# Nanobody design against an Actinomadura anti-sigma regulatory factor

The target is an anti-sigma regulatory factor (Ser/Thr protein kinase) from Actinomadura, possibly a single domain of it.

Target sequence: MITTPDCLLLSMLASKAAPGLARTLTRARLHKWDCAHISDDAFLIASELITNAVAATPGEEIRYQCSRDVAGVLIAVWDASTVSPQPRPLVELTLDTLDVSEEHWDDNGGRGLPIVTALAAECGYSSDPTGGKWVWARLKP

Starting nanobody, numbered sequentially: QVQLVESGGGLVQAGGSLRLSCAASGFTEIIISMAWYRQAPGKEREWVAAISARFGDTKYADSVKGRFTISRDNAKNTVYLQMNSLKPEDTAVYYCYVLTPTEYWGQGTQVTVSA

The predicted pose of the binder on its target:
Amino acid sequence: MITTPDCLLLSMLASKAAPGLARTLTRARLHKWDCAHISDDAFLIASELITNAVAATPGEEIRYQCSRDVAGVLIAVWDASTVSPQPRPLVELTLDTLDVSEEHWDDNGGRGLPIVTALAAECGYSSDPTGGKWVWARLKP
Amino acid sequence: QVQLVESGGGLVQAGGSLRLSCAASGFTEIIISMAWYRQAPGKEREWVAAISARFGDTKYADSVKGRFTISRDNAKNTVYLQMNSLKPEDTAVYYCYVLTPTEYWGQGTQVTVSA
């Protein structure tokens, strides 16, 4: 577990216990950040993202991040189920990472996307060039 | 405010070397990984090399293995790409990339390798 005042990063096994652990740690962080009012939405998002990662790589490592910055509170989950790093389009990077084309989400069945999309101010995914992928959602407190 | 500032690009003769730098600043998030991508005219952007912030593990595209080396200065939050034995095929705009897990991209630096 890695922590800073603005970030929690946790490694867990992909198991049924993972959402409960993430919820406990997220609750403490949201309280410290004076963001307890978004707790229900944050817990639903974390549960959906973790459940999808557990389904993708059962019994393997998953990683959970809860962080804040000027754009809000970020909830993100990594799993080892990855595609090779992909070239980006020529278009300036303002939108292409968040091009909700859902190429990867459609390929992965898109489970949990409707609830995450409904609750999050912004959501997306990123291939990790050192392996695996992150699925993330941002909440505005 | 997050900033990625690339430097070190330029014109070089085939067989020569260049060292690219990317200084990352303004991150309050934990940096997960840093990488270099490149884009030649009329082609899609392609991954070149990556380094994990946690363990320093490195990965390289097959086309650059043995010629390019990615490294990181943790104290300065700077990632480097040492490019040796350059070929005309390496001509491209090179982009710095940081993952936190959201993606951040630099504006790019031009590398031109003449025959």
């Amino acid at each position: 577990m890695i922590t800073t005042p603005d970030c929690l990063l946790l490694s867990m096994l992909a198991s049924k216990a993972a959402p409960g652990l993430a919820r406990t740690l997220t609750r403490a962080r949201l309280h410290k950040w004076d963001c307890a009012h978004i707790s229900d939405d944050a817990f639903l998002i974390a549960s959906e993202l973790i459940t999808n990662a557990v389904a993708a790589t059962p019994g393997e490592e998953i990683r959970y991040q809860c962080s804040r910055d000027v754009a809000g509170v970020l909830i993100a989950v990594w799993d080892a189920s990855t595609v090779s790093p992909q070239p980006r389009p020529l278009v300036e990077l303002t939108l292409d990472t968040l091009d909700v084309s859902e190429e990867h989400w459609d390929d992965n069945g898109g489970r949990g996307l409707p609830i995450v999309t409904a609750l999050a101010a912004e959501c997306g995914y990123s291939s990790d060039p050192t392996g695996g992928k992150w699925v993330w959602a941002r909440l505005k407190p | 405010q997050v900033q990625l500032v690339e430097s070190g690009g330029g014109l070089v003769q085939a067989g020569g070397s260049l060292r690219l730098s990317c200084a990352a600043s303004g991150f309050t998030e934990i940096i997960i990984s840093m990488a270099w991508y490149r884009q030649a005219p009329g082609k899609e952007r392609e991954w070149v090399a990556a380094i994990s912030a946690r363990f320093g593990d490195t990965k390289y595209a097959d086309s650059v293995k043995g010629r390019f080396t990615i490294s990181r200065d943790n104290a300065k939050n700077t990632v480097y790409l040492q490019m040796n034995s350059l070929k005309p095929e390496d001509t491209a705009v090179y982009y710095c990339y940081v993952l936190t897990p959201t993606e951040y991209w630099g504006q790019g630096t031009q590398v031109t390798v003449s025959a």

All structures here are computed, so every effect on binding is a prediction rather than a measurement.

## CDR1 and CDR2

Give me a call on S33T: keep, cut, or indifferent?

Result: Keep; predicted binding improves. In the binder's CDR1, S33 hydrogen-bonds to target D128. Threonine preserves that bond and also rests against target P129, so its extra methyl group plausibly adds nonpolar contact without sacrificing the hydroxyl. Nearby, binder W47 gains contact with that proline while A35 loses it. This design becomes the incumbent.

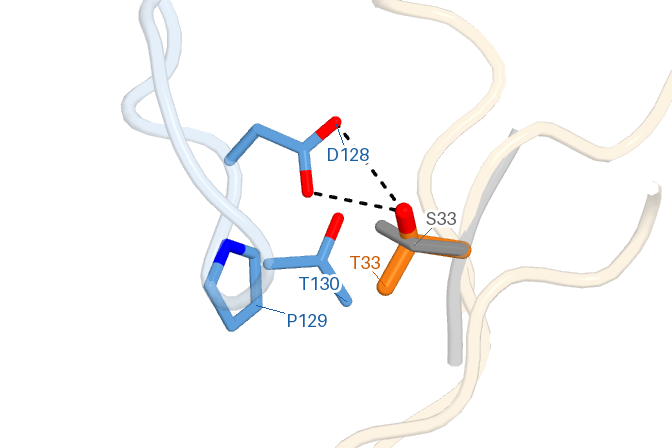
S33T beside target D128, P129 and T130, with the old side chain gray, the new one orange and target residues blue. Throughout, dashed lines are the polar contacts of just the one model drawn; the discussion ignores those that don't recur across predictions.

Is the I51T/R54K variant predicted to bind less well than the incumbent?

Result: No; better binding is predicted. Both changes lie in CDR2. Position 51 only grazes target T130 before and after, and lysine at 54 leans on target I2 as arginine did. The new contact is between binder F55 and target R63, which may explain the gain, though neither change can take individual credit. Both carry forward.

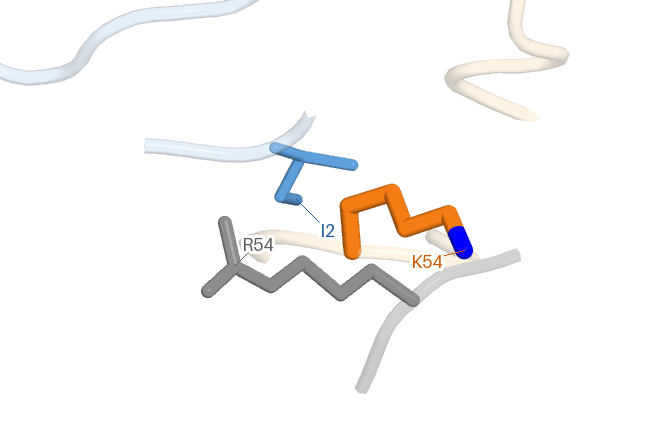
R54K beside target I2.

## CDR3 and the target's S126–P129 stretch

Before I order T51I/Y97S, tell me: does it hurt predicted binding?

Result: Yes, predicted binding suffers. Restoring isoleucine at 51 leaves the faint contact with target T130 as it was. In CDR3, Y97 lies against target P129 and hydrogen-bonds to the backbone of target S127, whereas the much shorter serine holds no lasting contact. Losing the tyrosine is the likelier cause, but the pairing prevents a firm verdict. Neither change stays.

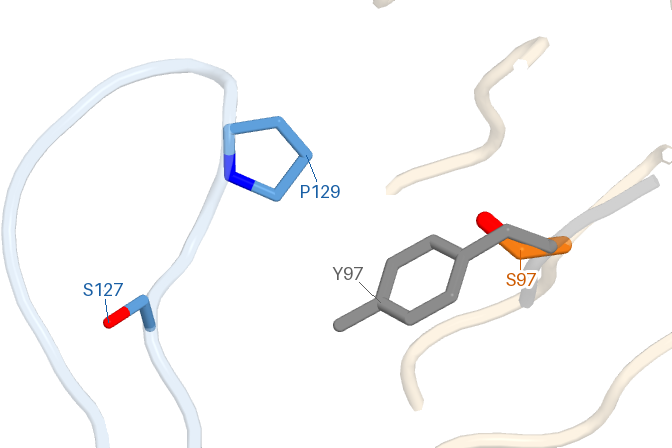
Y97S with target S127 and P129.

So if I introduce L99Y, does modelled binding go down?

Result: Yes, predicted binding drops sharply. Binder L99 sits against target D128 and W134. Tyrosine touches more, spanning target S126 through P129 plus W134 and hydrogen-bonding to both the side chain and backbone of S126. However, binder Y97 loses its hydrogen bond, and binder T28 and W47 lose contacts. The ring may be too bulky to fit without disturbing the rest of the interface, so leucine stays.

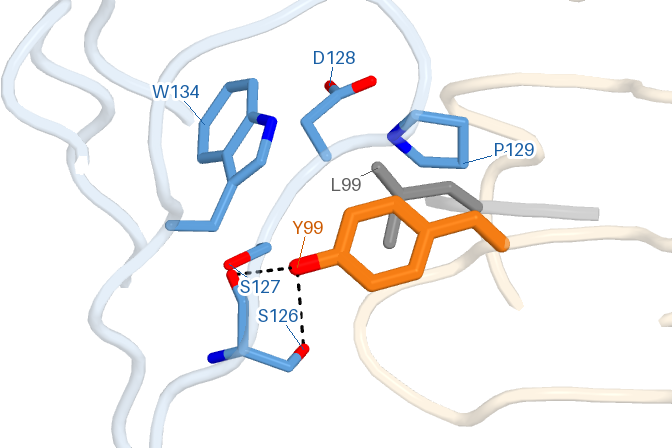
L99Y among target S126, S127, D128, P129 and W134.

## The target's strands around W134 and W136

Your call on I32W: keep, cut, or indifferent?

Result: Keep; modelled binding improves. In CDR1, I32 touches target L9 and W134. Tryptophan covers target A76, W134 and W136 and hydrogen-bonds to target Q65. Its broad ring and NH group seem well matched to a nonpolar patch with a polar neighbour. The binder also repositions, trading several peripheral contacts and gaining a salt bridge from its E29 to target R138. W32 joins the incumbent.

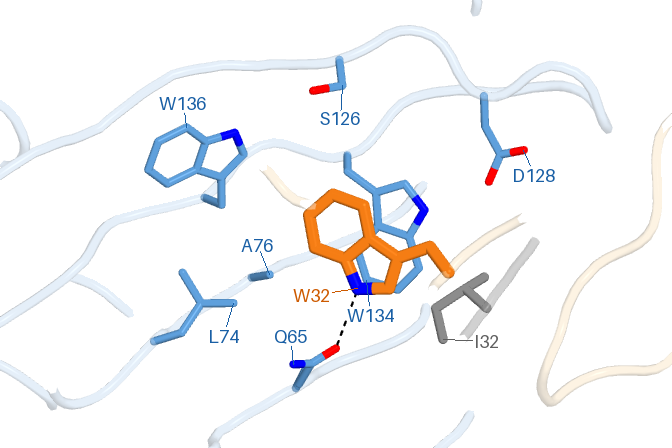
I32W with target Q65, L74, A76, S126, D128, W134 and W136.

Is P101A expected to bind less well than the incumbent?

Result: No, comparable binding is expected. Alanine at this CDR3 position touches target L74 and W136 just as proline does, although binder L99 loses contact with target S126. A small nonpolar side chain appears sufficient. With nothing gained, the incumbent keeps P101.

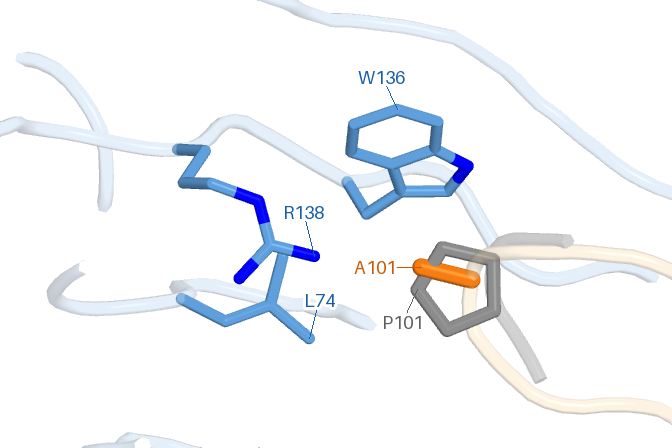
P101A near target L74, W136 and R138.

## The middle of CDR3

Before T100D goes on the order sheet, is it predicted to hurt binding?

Result: Yes, predicted binding suffers badly. Binder T100 only brushes target S126, and aspartate finds no stable partner. The binder shifts: its T102 reaches target W136, but its E29 loses the salt bridge and its I30 leaves target C7. The local contacts do not explain so large a loss; the new charge may alter how the loop sits. The change is dropped.

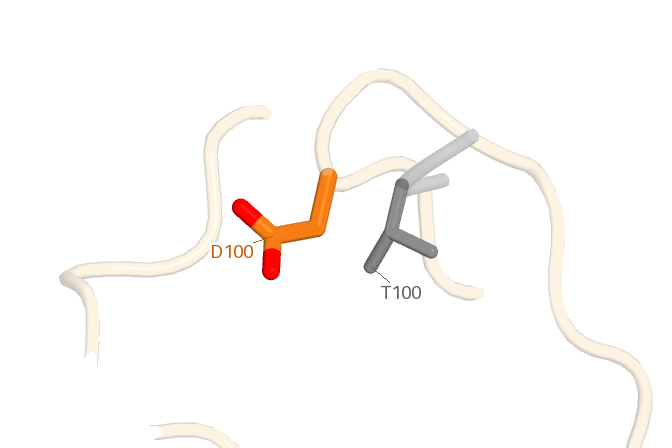
T100D, with no target residue close enough to be drawn.

So if I introduce L99P, does computed binding go down?

Result: Yes, predicted binding falls steeply. In the incumbent, L99 nestles against target S126 and D128. With proline, the complex cannot be modelled reliably, so there are no new contacts to interpret. Proline restricts the backbone and lacks leucine's reach, either of which could spoil the fit. Leucine remains.

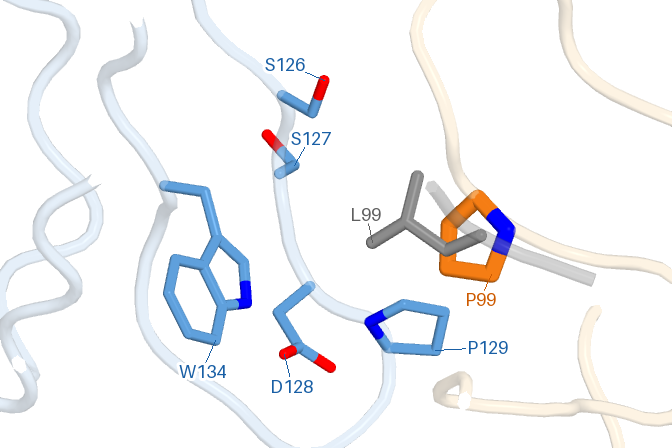
L99P laid onto the earlier design's pose, with target S126, S127, D128, P129 and W134.

## Around the target's P129–T130 loop

Give me a call on S52T: keep, cut, or indifferent?

Result: Indifferent; predicted binding is flat. In CDR2, threonine turns serine's glancing contact with target T130 into a fuller one. Binder F55 also reaches target L10, but binder A50 loses its own contact with T130. The gains and loss may simply cancel, and S52 stays.

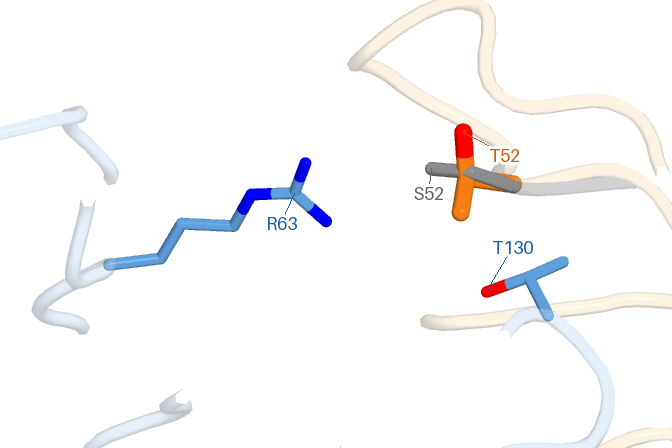
S52T near target R63 and T130.

Would Y97L be predicted to bind less well than the incumbent?

Result: Yes, much weaker binding is predicted. Binder Y97, by now without its hydrogen bond, still rests on target P129, which leucine scarcely reaches. The binder shifts, its W32 moving from target A76 and W136 toward L9 and R63, and the salt bridge to target R138 breaks. Aromatic rings stack well on proline, and both replacements tried here suggest that this ring helps seat the binder. Tyrosine stays.

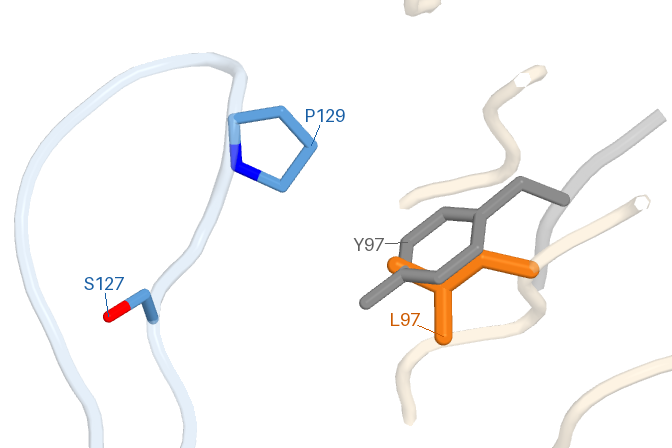
Y97L with target S127 and P129.

## Contacts from CDR1 and CDR2

Before I order T28P/D57S, tell me: is it expected to hurt binding?

Result: Yes, predicted binding suffers greatly. In CDR1, T28 skims target D69 and V70, while proline presses on D69. In CDR2, D57 forms a salt bridge with target R63 and touches target T130; serine loses the bridge and most of that contact. The binder moves, again pulling its W32 off target A76 and W136 and its E29 off target R138. The lost charge pair or a stiffer CDR1 could be responsible. Both changes are discarded.

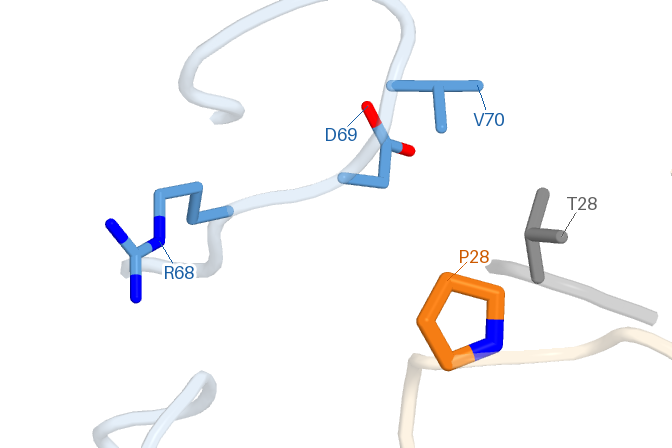
T28P beside target R68, D69 and V70.

So if I introduce W32S, does predicted binding go down?

Result: Yes, modelled binding drops. Serine touches and hydrogen-bonds to target W134 but gives up tryptophan's contacts with target Q65, A76 and W136. As the binder shifts, the backbone of its I30 bonds to target Q65, but the salt bridge to target R138 is lost. Tryptophan outperforms both serine and isoleucine, suggesting that this patch rewards broad coverage. W32 stays.

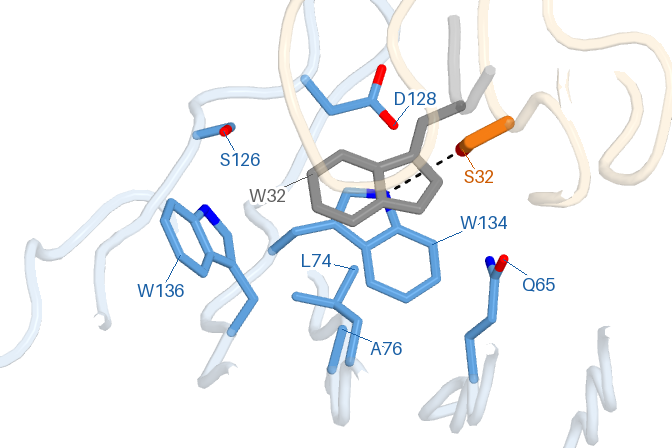
W32S with target Q65, L74, A76, S126, D128, W134 and W136.

## Side chains facing the target's strands

What is the call on L99F: keep, cut, or indifferent?

Result: Cut; predicted binding worsens greatly. Phenylalanine extends leucine's contacts with target S126 and D128 to S127, P129 and W134, while binder A35 and A50 lose contacts with target P129 and T130, respectively. Since this resembles the tyrosine outcome, the hydroxyl is unlikely to have been the main problem. Position 99 seems to need leucine's size and shape, which neither an aromatic ring nor proline supplies.

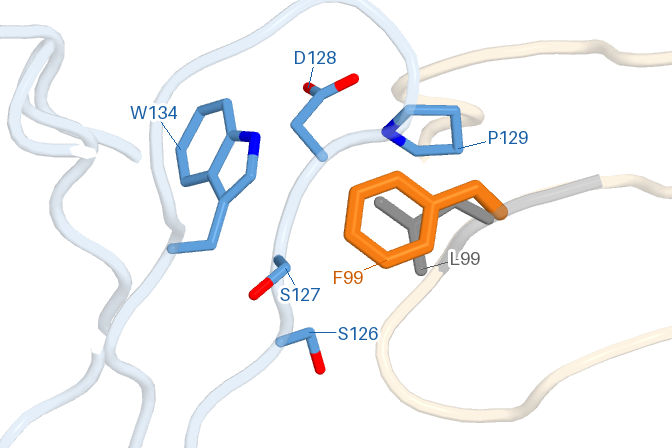
L99F among target S126, S127, D128, P129 and W134.

Is T33N/F55Y expected to bind less well than the incumbent?

Result: Yes, far weaker binding is expected. In the incumbent, T33 engages target D128 and P129, and F55 lies against target I2, L9 and R63. The variant yields no trustworthy model of the complex. Asparagine lacks threonine's methyl group, and tyrosine brings a hydroxyl to a partly nonpolar patch, but their effects cannot be separated. Neither is kept.

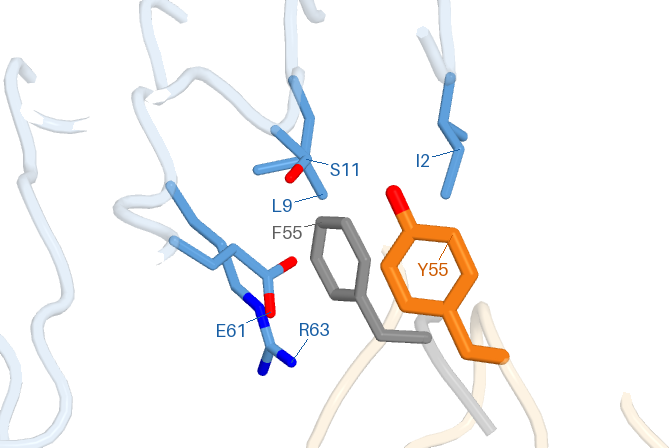
F55Y laid onto the earlier design's pose, with target I2, L9, S11, E61 and R63.

Before F55W goes on the order sheet, does it hurt modelled binding?

Result: No, it is predicted to be essentially neutral. Tryptophan at this CDR2 position retains target L9 and R63 and exchanges I2 for L10 and S11, while binder L99 loses touch with target S126. The site apparently accommodates a larger ring without rewarding it, so F55 stays.

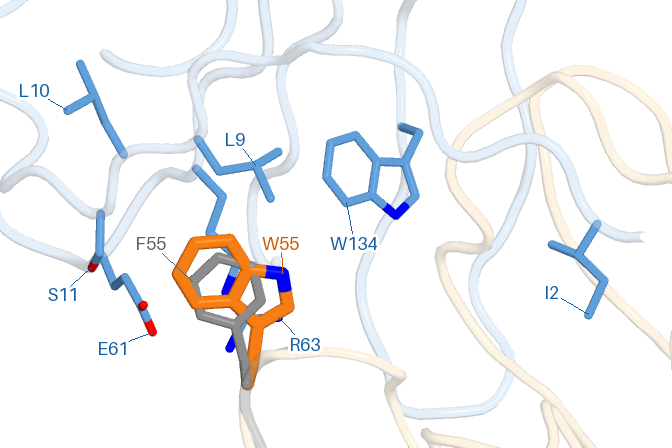
F55W with target I2, L9, L10, S11, E61, R63 and W134.

## What this target wants

The best design overall carries I32W/S33T/I51T/R54K. Its interface is modelled with confidence, and it is predicted to bind far better than the starting nanobody.

Final sequence: QVQLVESGGGLVQAGGSLRLSCAASGFTEIIWTMAWYRQAPGKEREWVAATSAKFGDTKYADSVKGRFTISRDNAKNTVYLQMNSLKPEDTAVYYCYVLTPTEYWGQGTQVTVSA

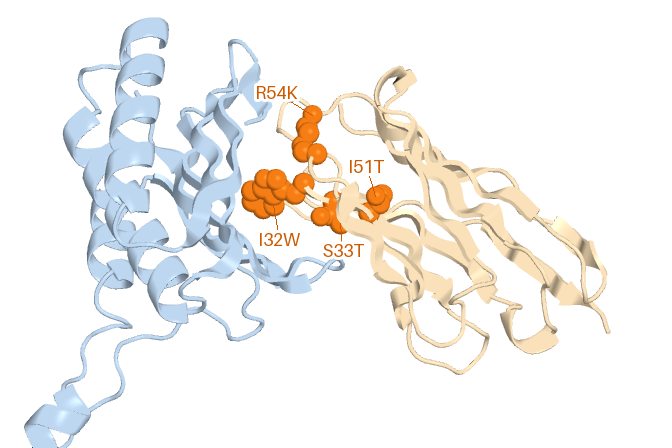
The final complex, with the target pale blue, the binder pale orange and side chains that differ from the start as orange spheres.

The predictions favor a binder that covers the target's A76, W134 and W136 patch while holding its D128–T130 stretch. That means tryptophan at binder position 32, threonine at 33 to combine a hydrogen bond with nonpolar contact, tyrosine at 97 against target P129, and leucine at 99. The best model also pairs binder E29 with target R138 and binder D57 with target R63, though neither salt bridge is tested alone. T51 and K54 are supported only as a pair.

There is latitude elsewhere in the binder: serine or threonine at 52, phenylalanine or tryptophan at 55, and proline or alanine at 101. The predictions argue against smaller side chains at 32 or 97, aromatics or proline at 99, and aspartate at 100, and against the pairs T28P/D57S and T33N/F55Y. Extra contacts are no guarantee of a gain, especially when they cost the binder contacts it already has.